The target is prephenate dehydrogenase, an enzyme of tyrosine biosynthesis, or possibly one domain of it. The site spans helices, neighboring loops and a short stretch of strand.

Target sequence: MSFALDDAQVAVVGLGLMGGSLAAALSTLGACRQVVGVARRRSTLTTALDLRFIHKGTTDLQEGVAEADIVILATPVQDIIAKIGIIGPMLKPQCLLMDVGSTKQAICQAMEALPGHVHPMGGHPMCGKEASGLAMADPALYRDQVFVLSPLARTSAKAVDLGKSLALSIGARPLILDPQRHDRLVAAISHLPYMLAVTLVKAAEDVASGDPMVWKLAASGFRDTSRLAAGDITMMLDILATNRTHVLEMLGQAQAHLSSLMGYLEREDLVSLRKALQSARARRAGMF

Starting design, a 64-residue minibinder: SYEETLASFDQNNDDERVYAKYLKKVHKVWSRSRKLSKEDYAELRKLNKEFNRELREVERREAQ

Computed backbone of the complex, before any changes:
Amino acid sequence: MSFALDDAQVAVVGLGLMGGSLAAALSTLGACRQVVGVARRRSTLTTALDLRFIHKGTTDLQEGVAEADIVILATPVQDIIAKIGIIGPMLKPQCLLMDVGSTKQAICQAMEALPGHVHPMGGHPMCGKEASGLAMADPALYRDQVFVLSPLARTSAKAVDLGKSLALSIGARPLILDPQRHDRLVAAISHLPYMLAVTLVKAAEDVASGDPMVWKLAASGFRDTSRLAAGDITMMLDILATNRTHVLEMLGQAQAHLSSLMGYLEREDLVSLRKALQSARARRAGMF
Amino acid sequence: SYEETLASFDQNNDDERVYAKYLKKVHKVWSRSRKLSKEDYAELRKLNKEFNRELREVERREAQ
């Protein structure tokens, strides 16, 4: 690495909520020399320029990344993988190629095929809003959020340092985590909660089909536990497709625990039920 | 949390001392309100310049 972040031209590919917020943060904070936006639609580029979130914009991937010192892929996970497959020849020597996709194993595996002159590293800021698109972009989106960095074996120590300084410069907190470990852990604390929220809503709908009064009784408990079910479906489908094995494992574990709780209720085994409830309560009390 | 991140930086590592120093300073500004003023962002820009200057100083010393 022969450059510092504040001297860098950073190309942000994809200007939705995540990419737009990243471009906005870099530009607003003056964290780098120049932000180049790459987006499919000219209207998105016009808006980003008007908001001063980017300094230059293009719809042409090669044009956008050819002179970039850092390229950040901020499109949906499957599109990130497709772009990694073709982007290597477009990048200048010593370019840091990162992503901000929600899953890491498939993306980092794709990065292994990049040319040797490119420094690859997975990224995942643990943040988001229920809304999407450039209109919802916020230069403070990353404030005090964990920003996972998933270096590959080929990722140099200097590239890791650059990633840490980028995360810190936009207000985030860097955390190093290898891709397999990342995907296993987020399946438990992010993907499983989403699937359970969907399941909860579907179960309540079954009751509502016979008695819609159930919706009048829904209060903060139901609102809070079902919240994730309102999330972006396209983003969630990409996550489920690229982390399928870990998600299925977590669903299996959740199913086993649910079956145990059902068994306790069926047998009127309140002693075992109390023990399970107390264990979960104690664990939750120490989390936050 | 901010505290856990701050504690995770190795005070025997020159780069990580700079990370910790920067994080302390920007945390004060980021914590002021939900919506920061233009003056708050100007302060963050100034801190960012200081951060990069200090990181280049560490890199220069390590290259000796």
């Amino acid at each position: 690495m022969s450059f510092a972040l504040d001297d860098a031209q950073v190309a942000v590919v994809g200007l939705g909520l995540m990419g737009g917020s990243l471009a906005a943060a870099l530009s607003t904070l003056g964290a780098c020399r120049q932000v180049v936006g790459v987006a499919r639609r000219r209207s998105t580029l016009t808006t980003a320029l008007d908001l001063r979130f980017i300094h230059k914009g293009t719809t042409d991937l090669q044009e956008g990344v050819a002179e970039a010192d850092i390229v950040i892929l901020a499109t949906p996970v499957q599109d990130i993988i497709a772009k990694i497959g073709i982007i290597g020849p477009m990048l200048k020597p010593q370019c840091l190629l990162m992503d901000v996709g929600s899953t890491k194993q498939a993306i980092c595996q794709a990065m292994e095929a990049l040319p040797g002159h490119v420094h690859p590293m997975g990224g995942h800021p643990m943040c988001g809003k229920e809304a999407s698109g450039l209109a919802m972009a916020d230069p403070a989106l990353y404030r005090d959020q964990v920003f996972v960095l998933s270096p590959l074996a080929r990722t140099s120590a200097k590239a890791v340092d650059l990633g840490k300084s980028l995360a810190l410069s936009i207000g985030a907190r860097p955390l190093i985590l290898d891709p397999q470990r990342h995907d296993r852990l987020v399946a438990a604390i992010s993907h499983l909660p989403y699937m359970l929220a969907v399941t909860l809503v579907k179960a309540a709908e079954d009751v509502a089909s016979g008695d819609p009064m159930v919706w009048k009784l829904a209060a903060s408990g139901f609102r809070d536990t079902s919240r994730l079910a309102a999330g972006d479906i396209t983003m969630m489908l990409d996550i489920l497709a690229t982390n399928r094995t870990h998600v299925l494992e977590m669903l299996g574990q959740a199913q086993a625990h649910l079956s145990s709780l059902m068994g306790y209720l069926e047998r009127e085994d309140l002693v075992s039920l109390r023990k399970a409830l107390q264990s979960a309560r104690a664990r939750r009390a120490g989390m936050f | 949390s901010y505290e856990e991140t701050l504690a995770s930086f190795d005070q025997n590592n020159d780069d990580e001392r700079v990370y910790a120093k920067y994080l302390k300073k920007v945390h004060k500004v980021w914590s002021r309100s939900r919506k920061l003023s233009k003056e708050d962002y100007a302060e963050l820009r100034k801190l960012n310049k200081e951060f990069n200057r200090e990181l280049r100083e560490v890199e220069r010393r390590e290259a000796q």

The site includes the target helix bearing D161, K164, L168 and S169, along with target D6, L29, R143 and R173. Below, residues belong to the binder unless marked as the target's. All structures and binding outcomes are predictions from computed models, not measurements.

## Variant 1

Q: Would L36N with R56N tighten or loosen the starting design's grip?

A: Loosen it greatly, by prediction. In the start, loop residue L36 grazes target R143, and R56 in helix 3 forms a salt bridge with target D6. Neutral asparagine cannot keep that charge pair, but the variant has no reliable pose to confirm a cause.

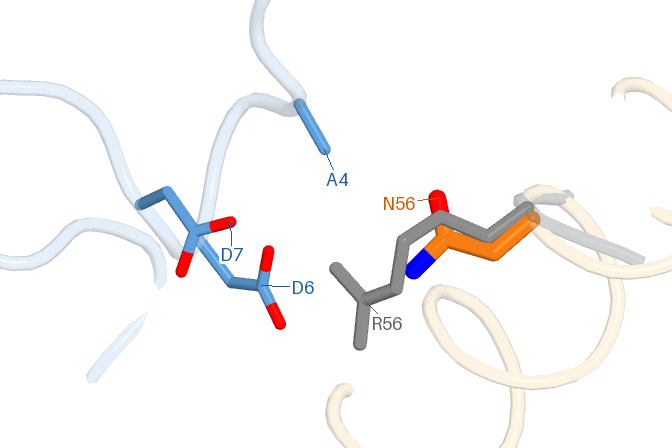
R56N laid onto the earlier pose near target A4, D6 and D7, with the old side chain gray, the new one orange and target residues blue. Dashes in these pictures mark polar contacts in a single prediction; the text goes by what most predictions agree on, which may be fewer bonds.

## Variant 2

Q: Would L36D with N52R strengthen the grip?

A: No, predicted binding is far weaker. N52 in helix 3 originally rests against target D6. Both new charges look complementary to nearby target residues, yet the modeled placement is too uncertain to explain the result.

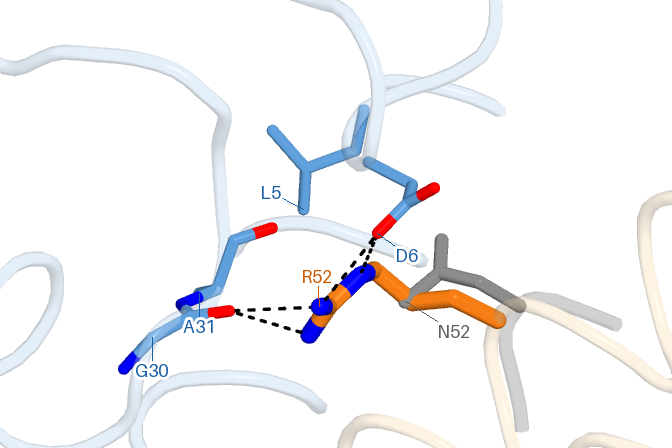
N52R near target L5, D6, G30 and A31.

## Variant 3

Q: Does V26K make the binder stickier?

A: Yes, much stickier in the model. V26 in helix 2 has no lasting contact, whereas lysine hydrogen-bonds to the backbone of target L168. Its length and amine tip probably supply what valine lacks. N48 also trades a hydrogen bond with target S169 for one to the backbone of target L29. V26K is carried forward.

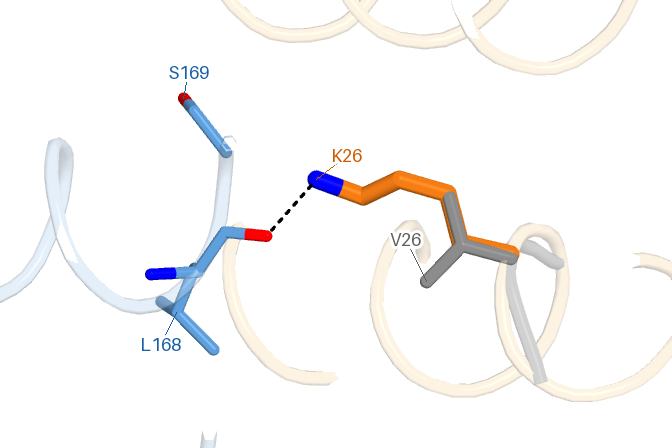
V26K beside target L168 and S169.

## Variant 4

Q: Is binding better after D15R and L23Y, or not?

A: Better, the model predicts. In helix 2, D15 sits near the like-charged target D161, and arginine turns that pairing into a salt bridge. L23 only brushes target L168, while tyrosine lies against target R173, although S1 and T5 lose their hydrogen bonds to that arginine. Either mutation could be responsible, and both are kept.

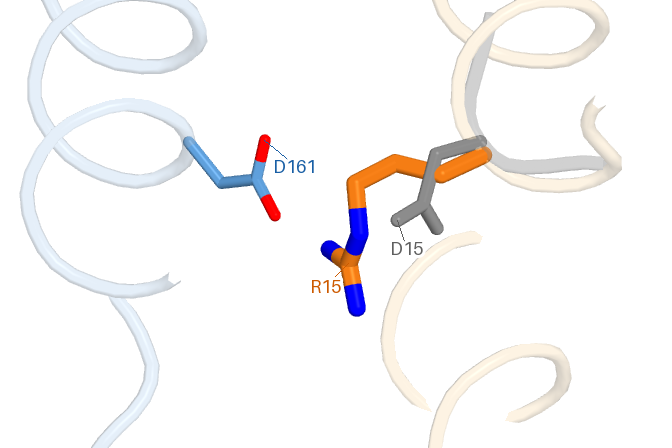
D15R beside target D161.

## Variant 5

Q: Would S1W with L36D tighten or loosen the grip of the best design so far?

A: Loosen it sharply, as modeled. The terminal W1 settles against target R143's fellow site arginine, R173, and D36 forms a salt bridge with target R143. However, F9 leaves target L168, and W30 loses both its contact with target L29 and its backbone hydrogen bond to target R143. These losses may outweigh the gains.

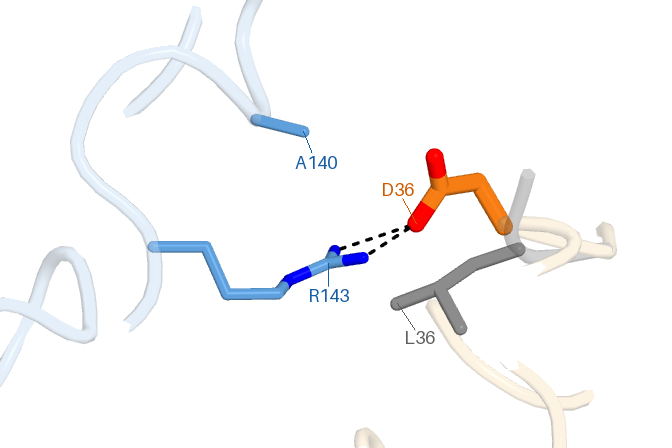
L36D near target A140 and R143.

## Variant 6

Q: Would K26Y with N48L strengthen the binder's hold?

A: No, the predicted hold weakens. Tyrosine touches target L168, and leucine in helix 3 meets target L29, A31 and S169. Gone are the hydrogen bonds from K26 and N48 to the target backbone, for which nonpolar contact seems a poor substitute.

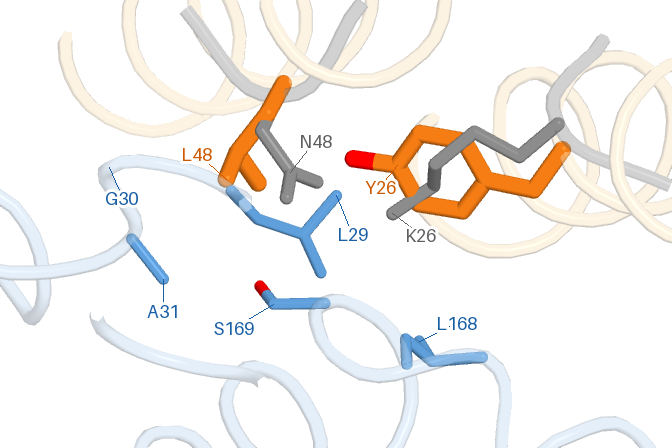
N48L and K26Y among target L29, A31, L168 and S169.

## Variant 7

Q: Do E16L and R34G make the binder stickier?

A: No, it is predicted to be far less sticky. E16 in helix 2 forms a salt bridge with target K164, while leucine finds no stable partner. Glycine keeps the backbone hydrogen bond from loop position 34 to target R143. The lost bridge is a plausible cause, though glycine may also slacken the loop.

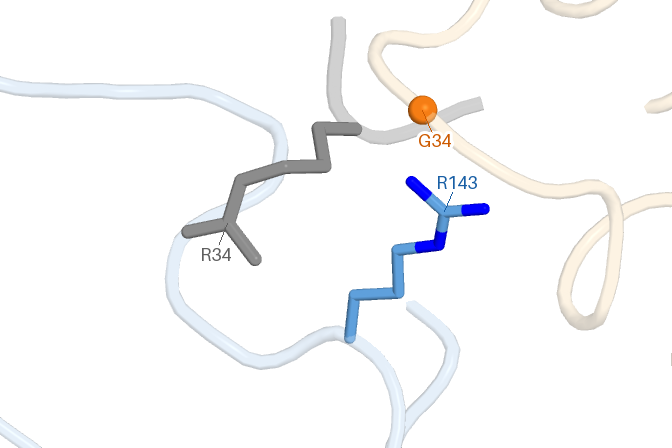
R34G beside target R143.

## Variant 8

Q: Is binding better after E16L and Y23W, or not?

A: Not. Computed binding is much worse. The mutations remove the charge facing target K164 and enlarge the ring that lay against target R173. Without a trustworthy pose, the new contacts are unknown.

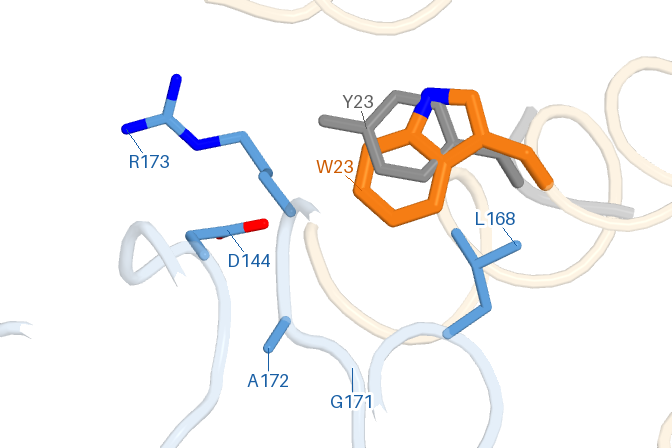
Y23W near target D144, L168 and R173.

## Variant 9

Q: Would E16L with Y23K tighten or loosen the grip?

A: Loosen it greatly, by prediction. K23 still touches target R173, and Y2 picks up new contacts, but the bridge to target K164 disappears, as does packing by T5 and F9. The repeated drop with E16L suggests that the glutamate matters, although it has not been changed alone.

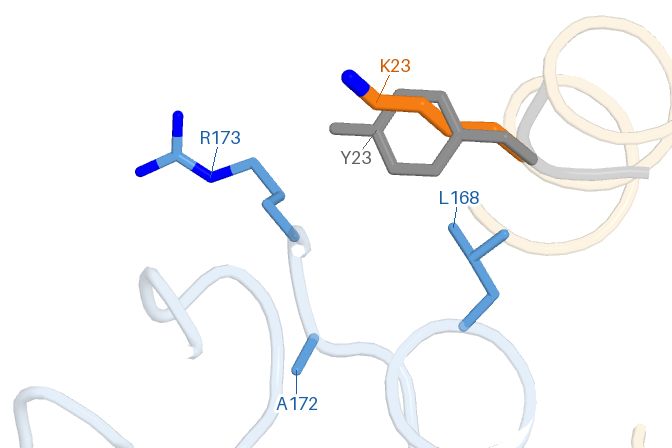
Y23K near target L168, A172 and R173.

## Variant 10

Q: Would Y19R strengthen the grip?

A: No, it weakens the modeled grip. Y19 in helix 2 lies against target K164 and L168. Arginine adds a salt bridge to target D161 but brings positive charge close to target K164, and F51 loses touch with target L168. An uncharged ring probably suits this spot better.

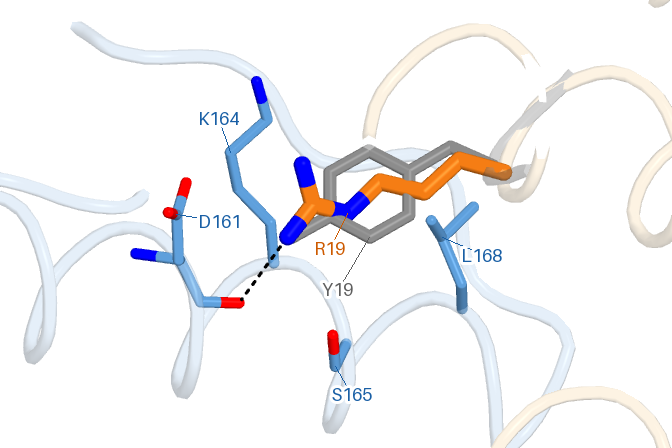
Y19R among target D161, K164, S165 and L168.

## Variant 11

Q: Does N48E make the binder stickier?

A: No, far less sticky in the model. N48 hydrogen-bonds to the backbone of target L29 and S169. With glutamate, the binder shifts, position 48 meets target A135 and M136, and K26 loses its bond to target L168. Glutamate's side chain cannot donate hydrogen bonds as asparagine's does, which may explain the move.

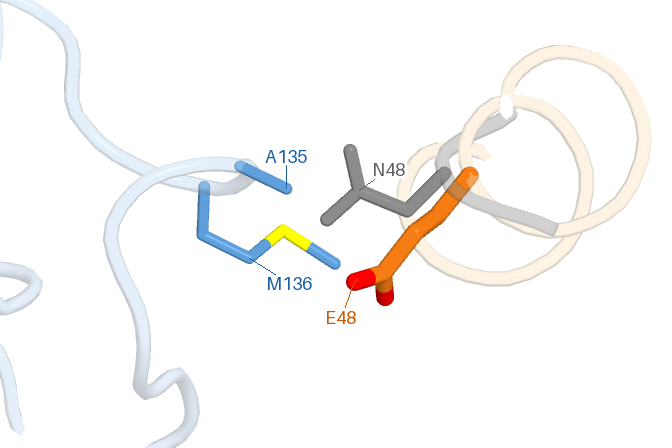
N48E near target A135 and M136, with the old binder laid onto the new pose.

## Variant 12

Q: Is binding better after S33N and N48L, or not?

A: Not. It is predicted to be worse. Loop position 33 keeps its backbone hydrogen bond to target R143, while L48 again swaps hydrogen bonds for packing. K26 also moves from target L168 to target D144 and G171. Losing the amide at position 48 is the likelier cause.

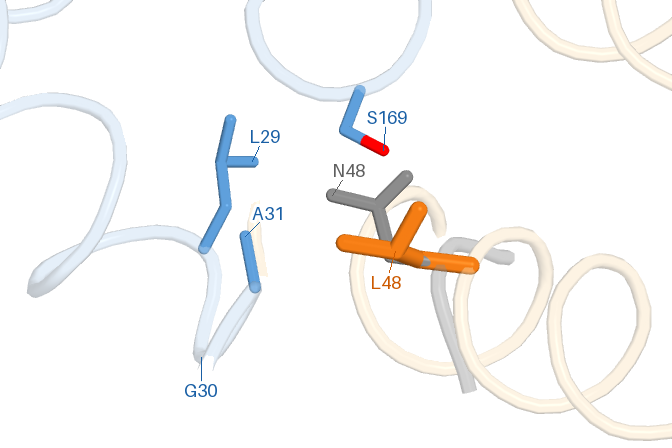
N48L near target L29, G30, A31 and S169.

## Variant 13

Q: Would L36R with N52I tighten or loosen the grip?

A: Loosen it sharply, as computed. Isoleucine rests against target L5 and D6, but R36 puts a positive charge beside target R143, and S33 and R34 lose their backbone hydrogen bonds to that residue. Repulsion may displace the loop, though N52I could contribute too.

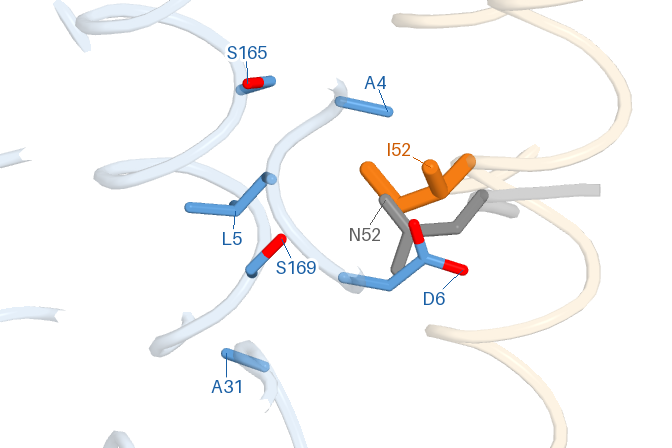
N52I near target L5, D6, A31 and S169.

## Variant 14

Q: Would R15V with Y19F strengthen the binder's hold?

A: Yes, predicted binding strengthens. Valine gives up the salt bridge but nestles against target F3 and D161. Phenylalanine drops tyrosine's hydrogen bond to the backbone of target D161 and lies across target D161, K164, S165 and L168. L55 also reaches target F3, and F9 reaches target P174. Broader packing appears to outweigh the lost polar bonds, and the pair is kept.

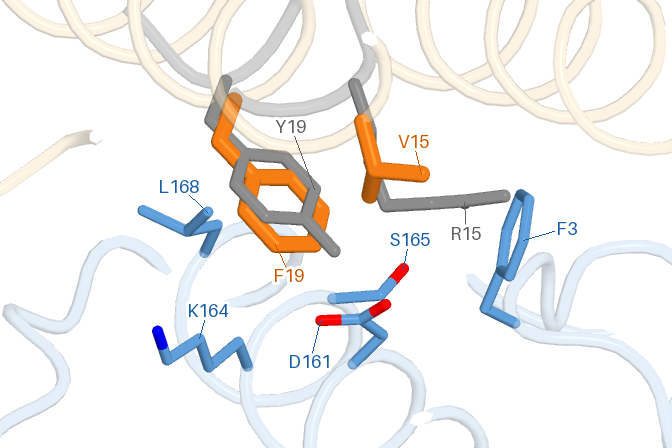
Y19F and R15V among target F3, D161, K164, S165 and L168.

## Variant 15

Q: Does K35E make the binder stickier?

A: No, it is expected to be about equally sticky. Loop residue K35 only skims target R143, and glutamate makes no persistent contact, so this position probably contributes little. The best design so far stands.

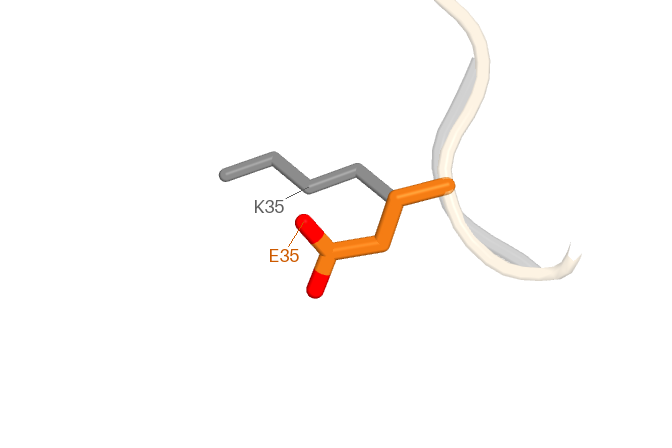
K35E, with no target residue close enough to draw.

## What the target favors

The best design overall carries V26K, L23Y, D15V (by way of arginine) and Y19F. It is predicted to bind far better than the start, with a confidently modeled interface.

Final sequence: SYEETLASFDQNNDVERVFAKYYKKKHKVWSRSRKLSKEDYAELRKLNKEFNRELREVERREAQ

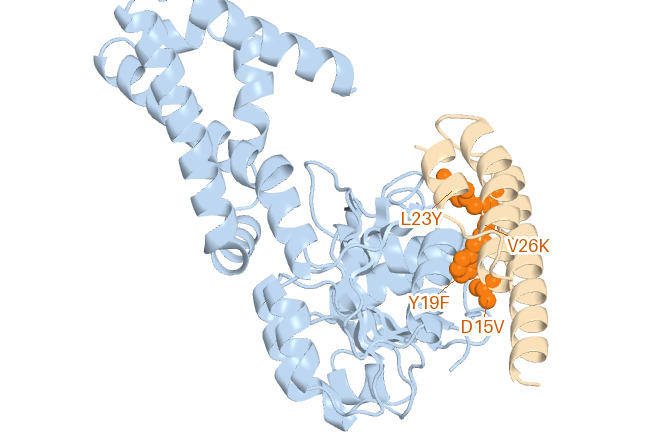
The final complex, with the target pale blue, the binder pale orange and side chains that differ from the start as orange spheres.

Binder helices 2 and 3 carry most of the interface. The predictions favor hydrogen-bond donors that reach the target backbone, with single mutations supporting lysine at 26 and asparagine at 48. They also favor an aromatic ring at 19 and, on evidence from paired mutations, glutamate at 16, a small nonpolar residue at 15 and tyrosine at 23. Around these, F9 and F51 cover target L168, while W30, Y41 and L44 cover target L29, though none of them is varied.

The predictions disfavor arginine at 19, glutamate or leucine at 48, and probably an acid at 15 or any loss of the bridge to target K164. L36 also seems best retained, since asparagine, aspartate and arginine there all accompany large predicted losses, always alongside another mutation.